Target, a DUF2750 domain-containing protein from Chitinophaga: MIDQEEIDNLLAASALDRVEYCIEQIVEAAQVWVLGTESGFTMFTQDEQGVFPVWPYAEFAELLRTGEEKPEAIALERFLQHYLPHFKEQGYKIAIMPLPTGKGVVVSTHDFAEYIQVAQEADDAF

Starting binder, a nanobody: QVQLVESGGGLVQVGGSLRLSCVVSGSVSKRIRMGWYRQAPGKRREMVADIYRIIGEVYAGSVKGRFTISRDNAKKTSYLQMNNVKPEDTGVYYCRLISDGDYWGQGTQVTVSS

Modelled complex:
């Protein structure tokens, strides 16, 4: 549930800022958005590497939809327990929040899980 | 109000080391990103090192392997350890803190002499 101003801000954001934003929003909502089809999920290729794109909200996934796909939410716990091990076995990596304005940062399934764990820890306060 | 005060700048010989400190005063909300930037005379301010909350430490290519950013939350302090300094490291070094706002320190001069 995000407005157009937030969408515009993230379209202009650097890829590293999008990682921080995406991971935090996935943790807060306890879900990951992907593009689904009738036969499975959409995968991309970046630099000859198969990558599975993830988004924090349907609105961002929708920006890269090309026809039959639909934004679909996966519960975060299910994504970590079932999908990540499968992607690791197939040699896939994760593309974090790719947008029309810029590619997503590509990380291993291990690093993705670590980012989630870090974001779930208590924040530092000064 | 949030204030950042840098210290530790000064004159250092080529190949030497210097440690900059940045003390944060005031209350800062969660999800803190801290960094160090520098500006040489006649040049644009550039990122030297950042600590992202999730990604961790990111360095400019020119300082990677020589500089280390760190933070001590109990002391509300960010550090930039500068090792094996070069003439091109000369400039004013600024502490930056991003949370609910974007805050900058006043800067501390680092001068590398041969």
């Amino acid at each position: 549930m995000i407005d157009q101003e937030e969408i515009d801000n993230l379209l202009a954001a650097s890829a590293l800022d999008r990682v921080e934003y995406c991971i935090e929003q996935i943790v807060e909502a306890a879900q990951v958005w992907v593009l689904g089809t009738e036969s499975g999920f959409t995968m991309f290729t970046q630099d000859e590497q198969g990558v599975f794109p993830v988004w924090p909200y349907a609105e961002f996934a929708e920006l890269l939809r090309t026809g039959e796909e639909k934004p679909e939410a996966i519960a975060l716990e299910r994504f970590l327990q079932h999908y990540l091990p499968h992607f690791k076995e197939q040699g896939y990596k994760i593309a974090i929040m790719p947008l029309p304005t810029g590619k997503g940062v590509v990380v291993s399934t291990h690093d993705f899980a670590e980012y989630i764990q870090v974001a779930q820890e208590a924040d530092d306060a000064f | 109000q949030v204030q950042l005060v840098e210290s530790g700048g000064g004159l250092v010989q080529v190949g030497g080391s210097l440690r900059l400190s940045c003390v944060v005063s005031g209350s800062v909300s969660k999800r803190i990103r801290m960094g160090w930037y520098r500006q040489a005379p006649g040049k644009r301010r550039e990122m030297v090192a950042d600590i992202y909350r999730i990604i961790g430490e990111v360095y400019a290519g020119s300082v990677k392997g020589r500089f280390t950013i760190s933070r001590d939350n109990a002391k509300k302090t960010s550090y930039l350890q500068m090792n094996n300094v070069k003439p091109e490291d000369t400039g004013v070094y600024y502490c930056r803190l991003i949370s609910d706002g974007d805050y900058w320190g006043q800067g501390t001069q680092v001068t590398v002499s041969s």

Residues are numbered sequentially along each chain, not by an antibody scheme. The site was acidic, with hydrophobic patches. The binder's CDR2 lay against helices bearing target L16, E20, I23 and E24, while CDR1 and nearby framework residues met the target's tail, D123 to F126. All structures and outcomes here were computed, not measured.

## Step 1: R31K and M34Q

In CDR1, R31 formed salt bridges with target E24 and D123, and M34 packed against target F126. The double variant was annotated as affinity-enhancing in the prediction and became the running best.

K31 paired with target D124 and leaned on F126, which binder Q34 only grazed. Either mutation, or both, could have supplied the gain.

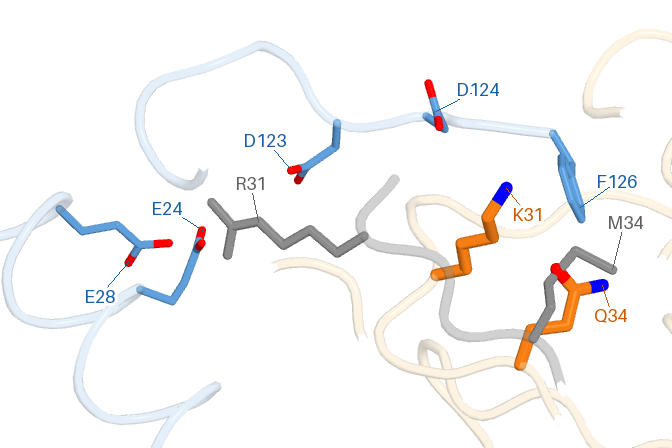
R31K and M34Q near target E24, D123, D124 and F126, with old side chains gray, new ones orange and target residues blue. Each close-up shows one of several predicted models, with close polar atoms joined by dashes; the description keeps to bonds found in a majority of the models.

## Step 2: S29R and Y52M

S29 in CDR1 brushed target A125, and Y52 in CDR2 rested on target L16 and E20. Given these mutations, predicted binding dropped.

R29 hydrogen-bonded to the backbone of target D123, but binder K30 lost its salt bridge there. M52 kept the tyrosine's packing partners. Competition for D123 or loss of the ring may have been responsible.

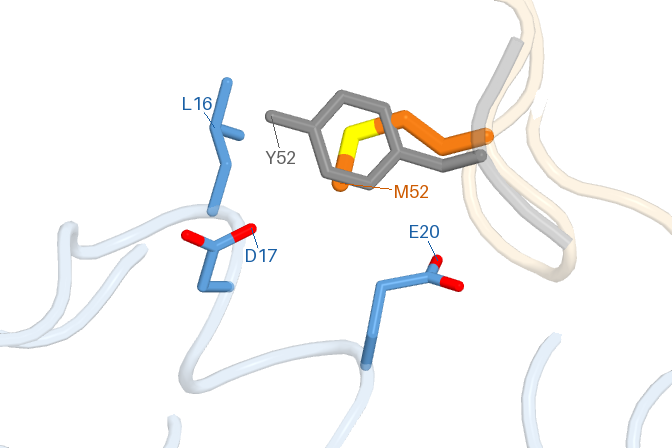
Y52M beside target L16, D17 and E20.

## Step 3: S27D

S27 in CDR1 scarcely reached target F126. With S27D in place, the modelled binder plausibly bound about as well, and the running best was unchanged.

D27 found no stable partner, and binder K30 let go of target D123, suggesting that this pairing was dispensable.

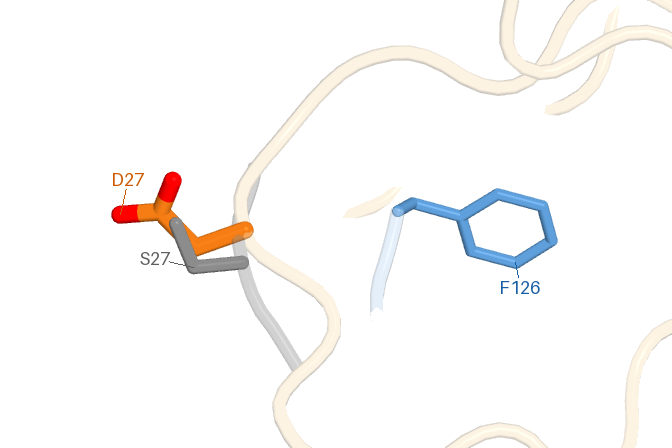
S27D near target F126.

## Step 4: Y52F and I54Y

In CDR2, Y52 touched target L16 and E20, while I54 nestled among target E20, I23, Y115 and A119. After both mutations, the expected affinity was lower.

F52 packed much as before, whereas Y54 traded target Y115 for E24 and V118. The cost of the missing hydroxyl at 52 could not be separated from that of the extra bulk at 54.

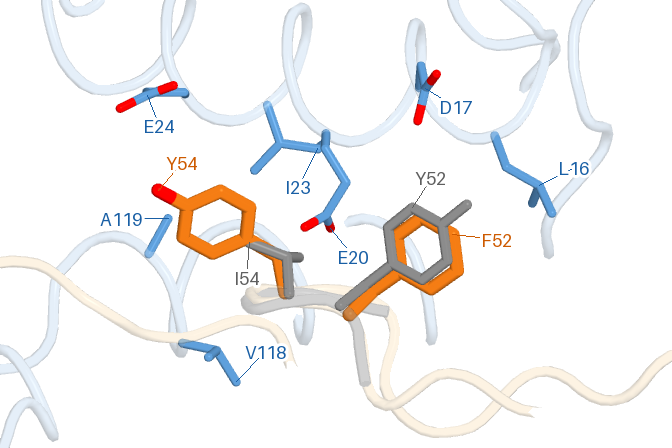
Y52F and I54Y among target L16, E20, I23, E24, V118 and A119.

## Step 5: I54V

Besides its side-chain packing, binder I54 made a backbone hydrogen bond to target E20. Predicted binding by the I54V variant trailed that of the running best.

V54 kept the bond and its neighbours, but binder I55 stopped packing against target E20. Valine, a carbon smaller, probably filled the space less snugly.

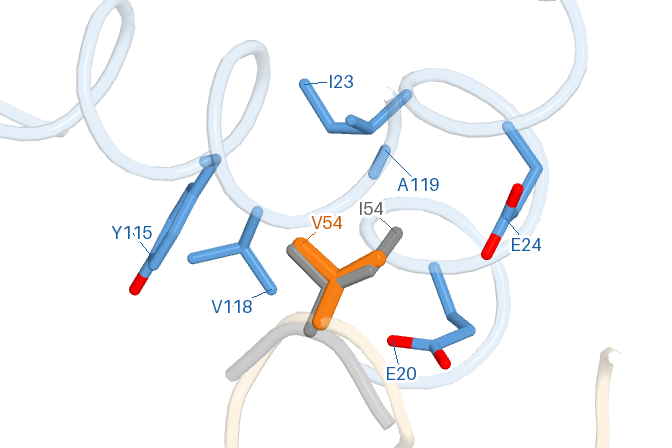
I54V among target E20, I23, Y115 and A119.

## Step 6: Y52P

Binder Y52 lay across target L16 and E20, just ahead of the backbone stretch that held E20. Variant Y52P was predicted to be strongly affinity-lowering.

No reliable bound structure emerged. Proline removes the aromatic ring and restricts the backbone, either of which might have unsettled CDR2.

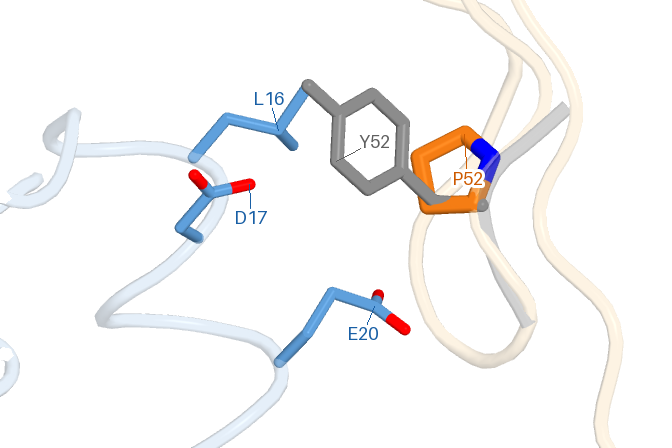
Y52P with target L16, D17 and E20.

## Step 7: Y52G

This mutation removed the binder side chain that covered target L16 and E20. Computed binding fell steeply.

Again the binder could not be placed with confidence. Since flexible glycine fared like rigid proline, the missing tyrosine was the likely common cause.

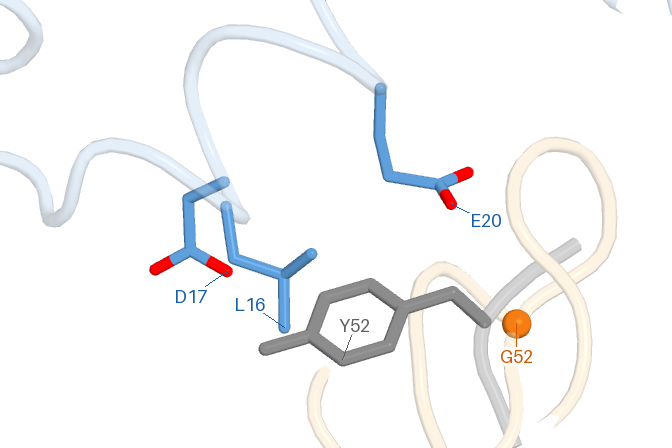
Y52G with target L16, D17 and E20.

## Step 8: R33N

R33 in CDR1 formed a salt bridge with target D17. With R33N in place, the modelled binder plausibly bound better, and the mutation was carried forward.

N33 hydrogen-bonded to target D17, binder I32 settled against target D17 and E20, and binder K30 switched from target D123 to E6. The shorter side chain may have let CDR1 sit closer to the helix, outweighing the lost charge.

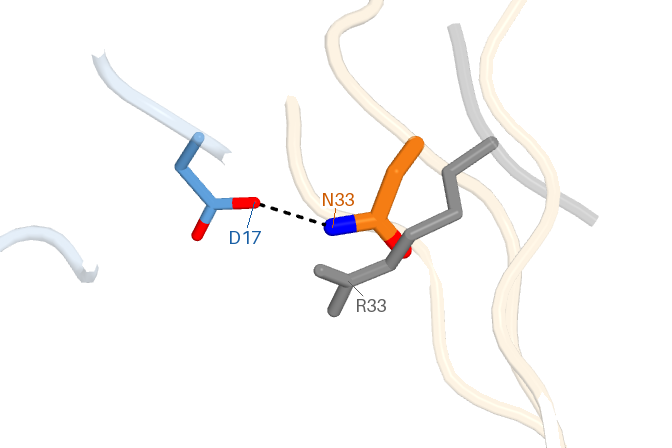
R33N beside target D17.

## Step 9: R53M

R53 in CDR2 formed salt bridges with target E24 and D123 and hydrogen-bonded to the target backbone at V118 and A119. After R53M, predicted affinity was far lower.

M53 retained the backbone bond to target E20 and touched A122. Methionine has length but neither charge nor side-chain hydrogen-bond donors, which probably explained the loss.

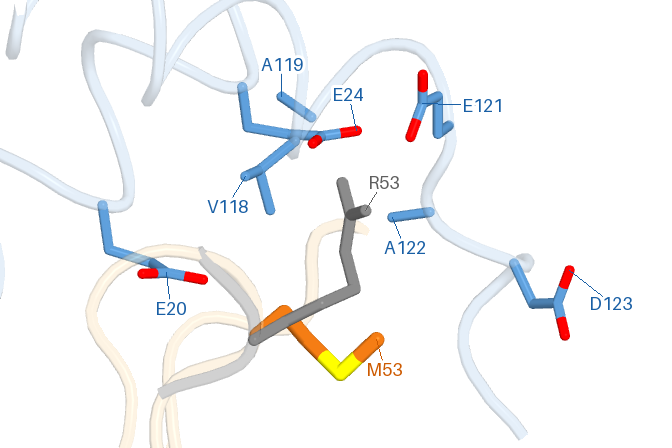
R53M among target E20, E24, A119, A122 and D123.

## Step 10: K30S

K30 in CDR1 was paired with target E6. Computed binding by the K30S variant fell far behind that of the running best.

S30 hydrogen-bonded to target D123, binder K31 left target F126, and binder I32 came away from target D17 and E20. The long, charged lysine may have helped position the whole loop.

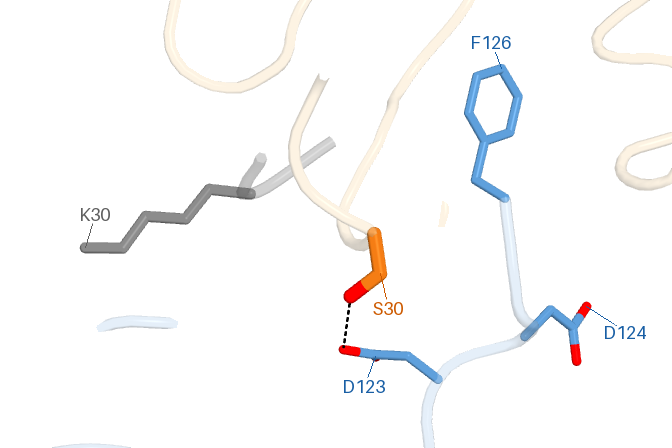
K30S near target D123, D124 and F126, with the old binder overlaid on the new pose.

## Step 11: Q34I

Q34 in CDR1 made only glancing contact with target F126. Variant Q34I was annotated as sharply affinity-lowering in the model.

Binder I34, I32 and R71 now packed against target F126, but K31 no longer did. Binder K30 also lost target E6, and I32 lost target D17. Closer packing around the phenylalanine seemingly came at the expense of more useful CDR1 contacts.

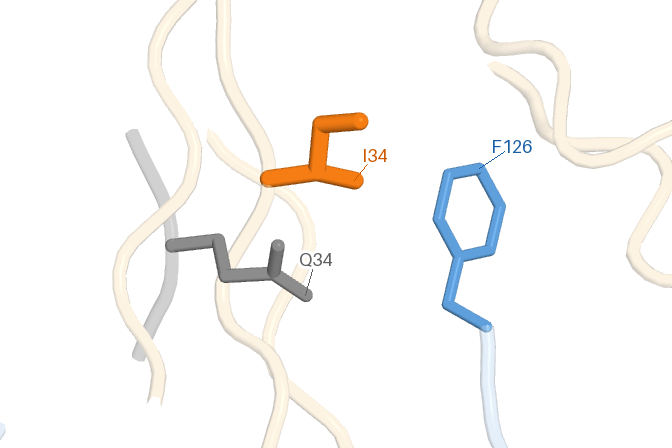
Q34I beside target F126.

## Step 12: Y52V

By now, binder Y52 lay against target L16, D17 and E20 and hydrogen-bonded to D17. Given Y52V, expected binding dropped heavily.

The complex was too uncertain to interpret. Valine lacks tyrosine's reach, ring and hydroxyl, so hydrophobicity alone appeared insufficient.

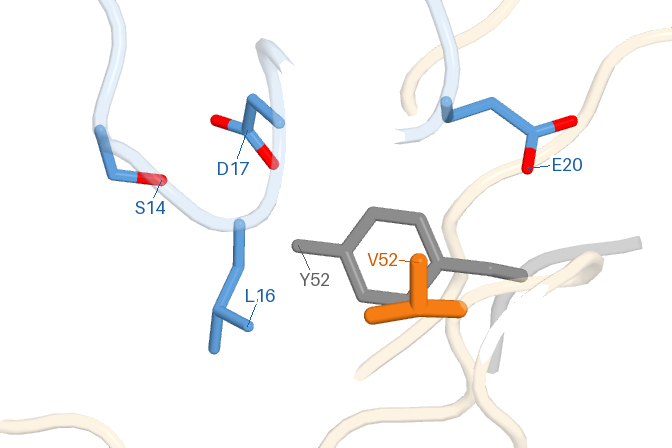
Y52V with target S14, L16, D17 and E20.

## Step 13: K30S and E57I

Binder K30 held target E6, while E57 in CDR2 had no lasting target contact. With both mutations in place, the modelled binder plausibly bound worse.

S30 rested on target D123, and binder I32 again lost target D17 and E20. The setback was smaller than with K30S alone. Although I57 stayed clear of the target, removing a negative charge may have helped against this acidic protein.

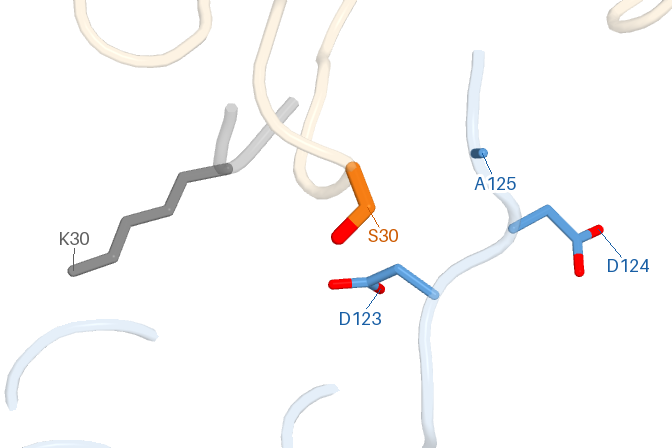
K30S near target D123, D124 and A125, with the old binder overlaid on the new pose.

## Step 14: S29G

S29 in CDR1 had no steady partner on the target. After S29G, computed affinity was lower.

G29 had none either, yet binder K30, K31 and I32 lost contacts with target E6, F126 and D17, respectively. Glycine may have loosened the loop that presented them.

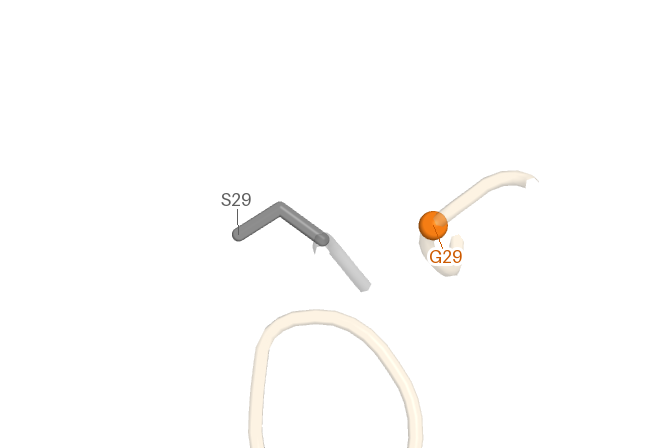
S29G, with no target residue close enough to draw.

## Step 15: V58L

V58 in CDR2 sat against target L16. Predicted binding by the V58L variant lagged far behind that of the running best.

Despite its size, L58 hardly met target L16. The bonds from binder K30 to target E6 and from binder N33 to target D17 also disappeared. Leucine's different branching perhaps shifted how the binder was seated.

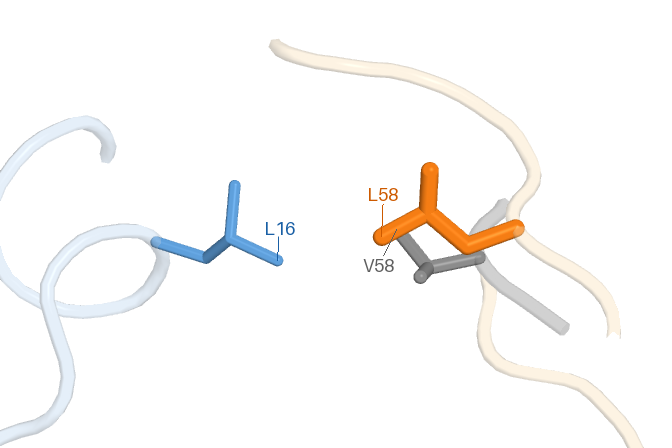
V58L beside target L16.

## Step 16: I98L

I98 in CDR3 just skimmed target D17. Variant I98L was predicted to be affinity-enhancing and became the running best.

L98 packed against target D17, which also gained a salt bridge from binder R96 and a hydrogen bond from binder Y52 to its backbone. Moving the side-chain branch probably improved the fit around this aspartate.

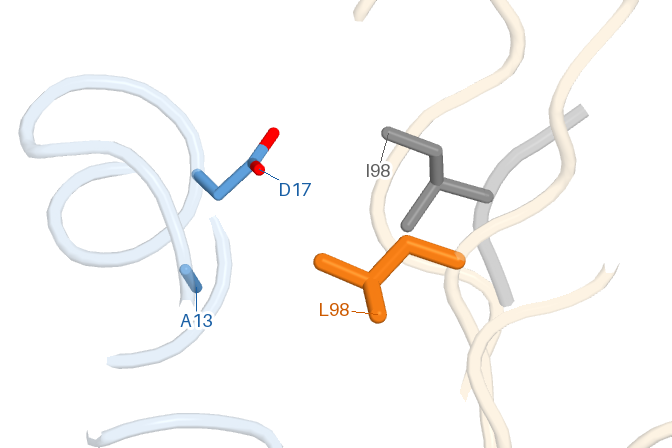
I98L near target A13 and D17.

## Step 17: R53I

Binder R53 still linked target E24, D123 and the backbone of A119. Given R53I, modelled binding dropped sharply.

I53 kept the backbone bond to target E20 and touched D124, but the salt bridges were gone. As with methionine, nonpolar packing apparently could not replace arginine's polar network.

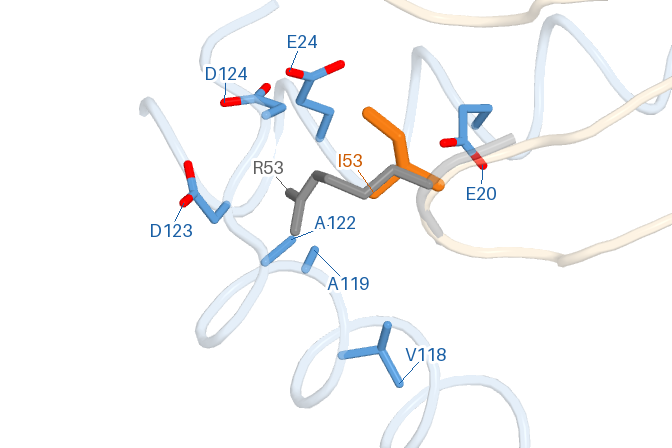
R53I among target E20, E24, A119, D123 and D124.

## The final design

The overall best design carried R31K, R33N, M34Q and I98L: QVQLVESGGGLVQVGGSLRLSCVVSGSVSKKINQGWYRQAPGKRREMVADIYRIIGEVYAGSVKGRFTISRDNAKKTSYLQMNNVKPEDTGVYYCRLLSDGDYWGQGTQVTVSS

It was predicted to bind far better than the starting nanobody, with a confidently modelled interface.

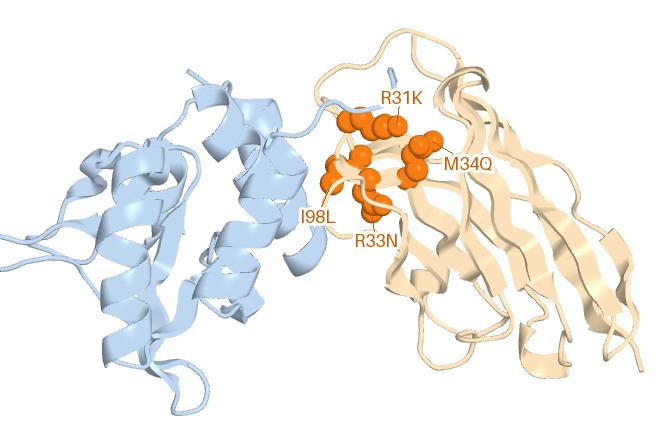
The final complex, with the target pale blue, the binder pale orange and side chains that differ from the start as orange spheres.

## What this target wants

The predictions favored a CDR2 whose backbone gripped target E20, with tyrosine at binder position 52 covering target L16 and D17, and arginine at 53 joining target E24 and D123. Beta-branched side chains of the right size, binder I54 and V58, suited the hydrophobic patches.

In CDR1, they favored lysine at 30 to reach target E6, with K31 and Q34, introduced only as a pair, beside the target's tail. Target D17 was best served by a short polar asparagine at binder position 33 and a leucine at 98, so even this acidic site did not always prefer more positive charge.

The changes to avoid were small residues or proline at binder position 52, nonpolar residues at 53, glycine at 29, serine at 30 and isoleucine at 34. Even the conservative swaps I54V and V58L weakened predicted binding.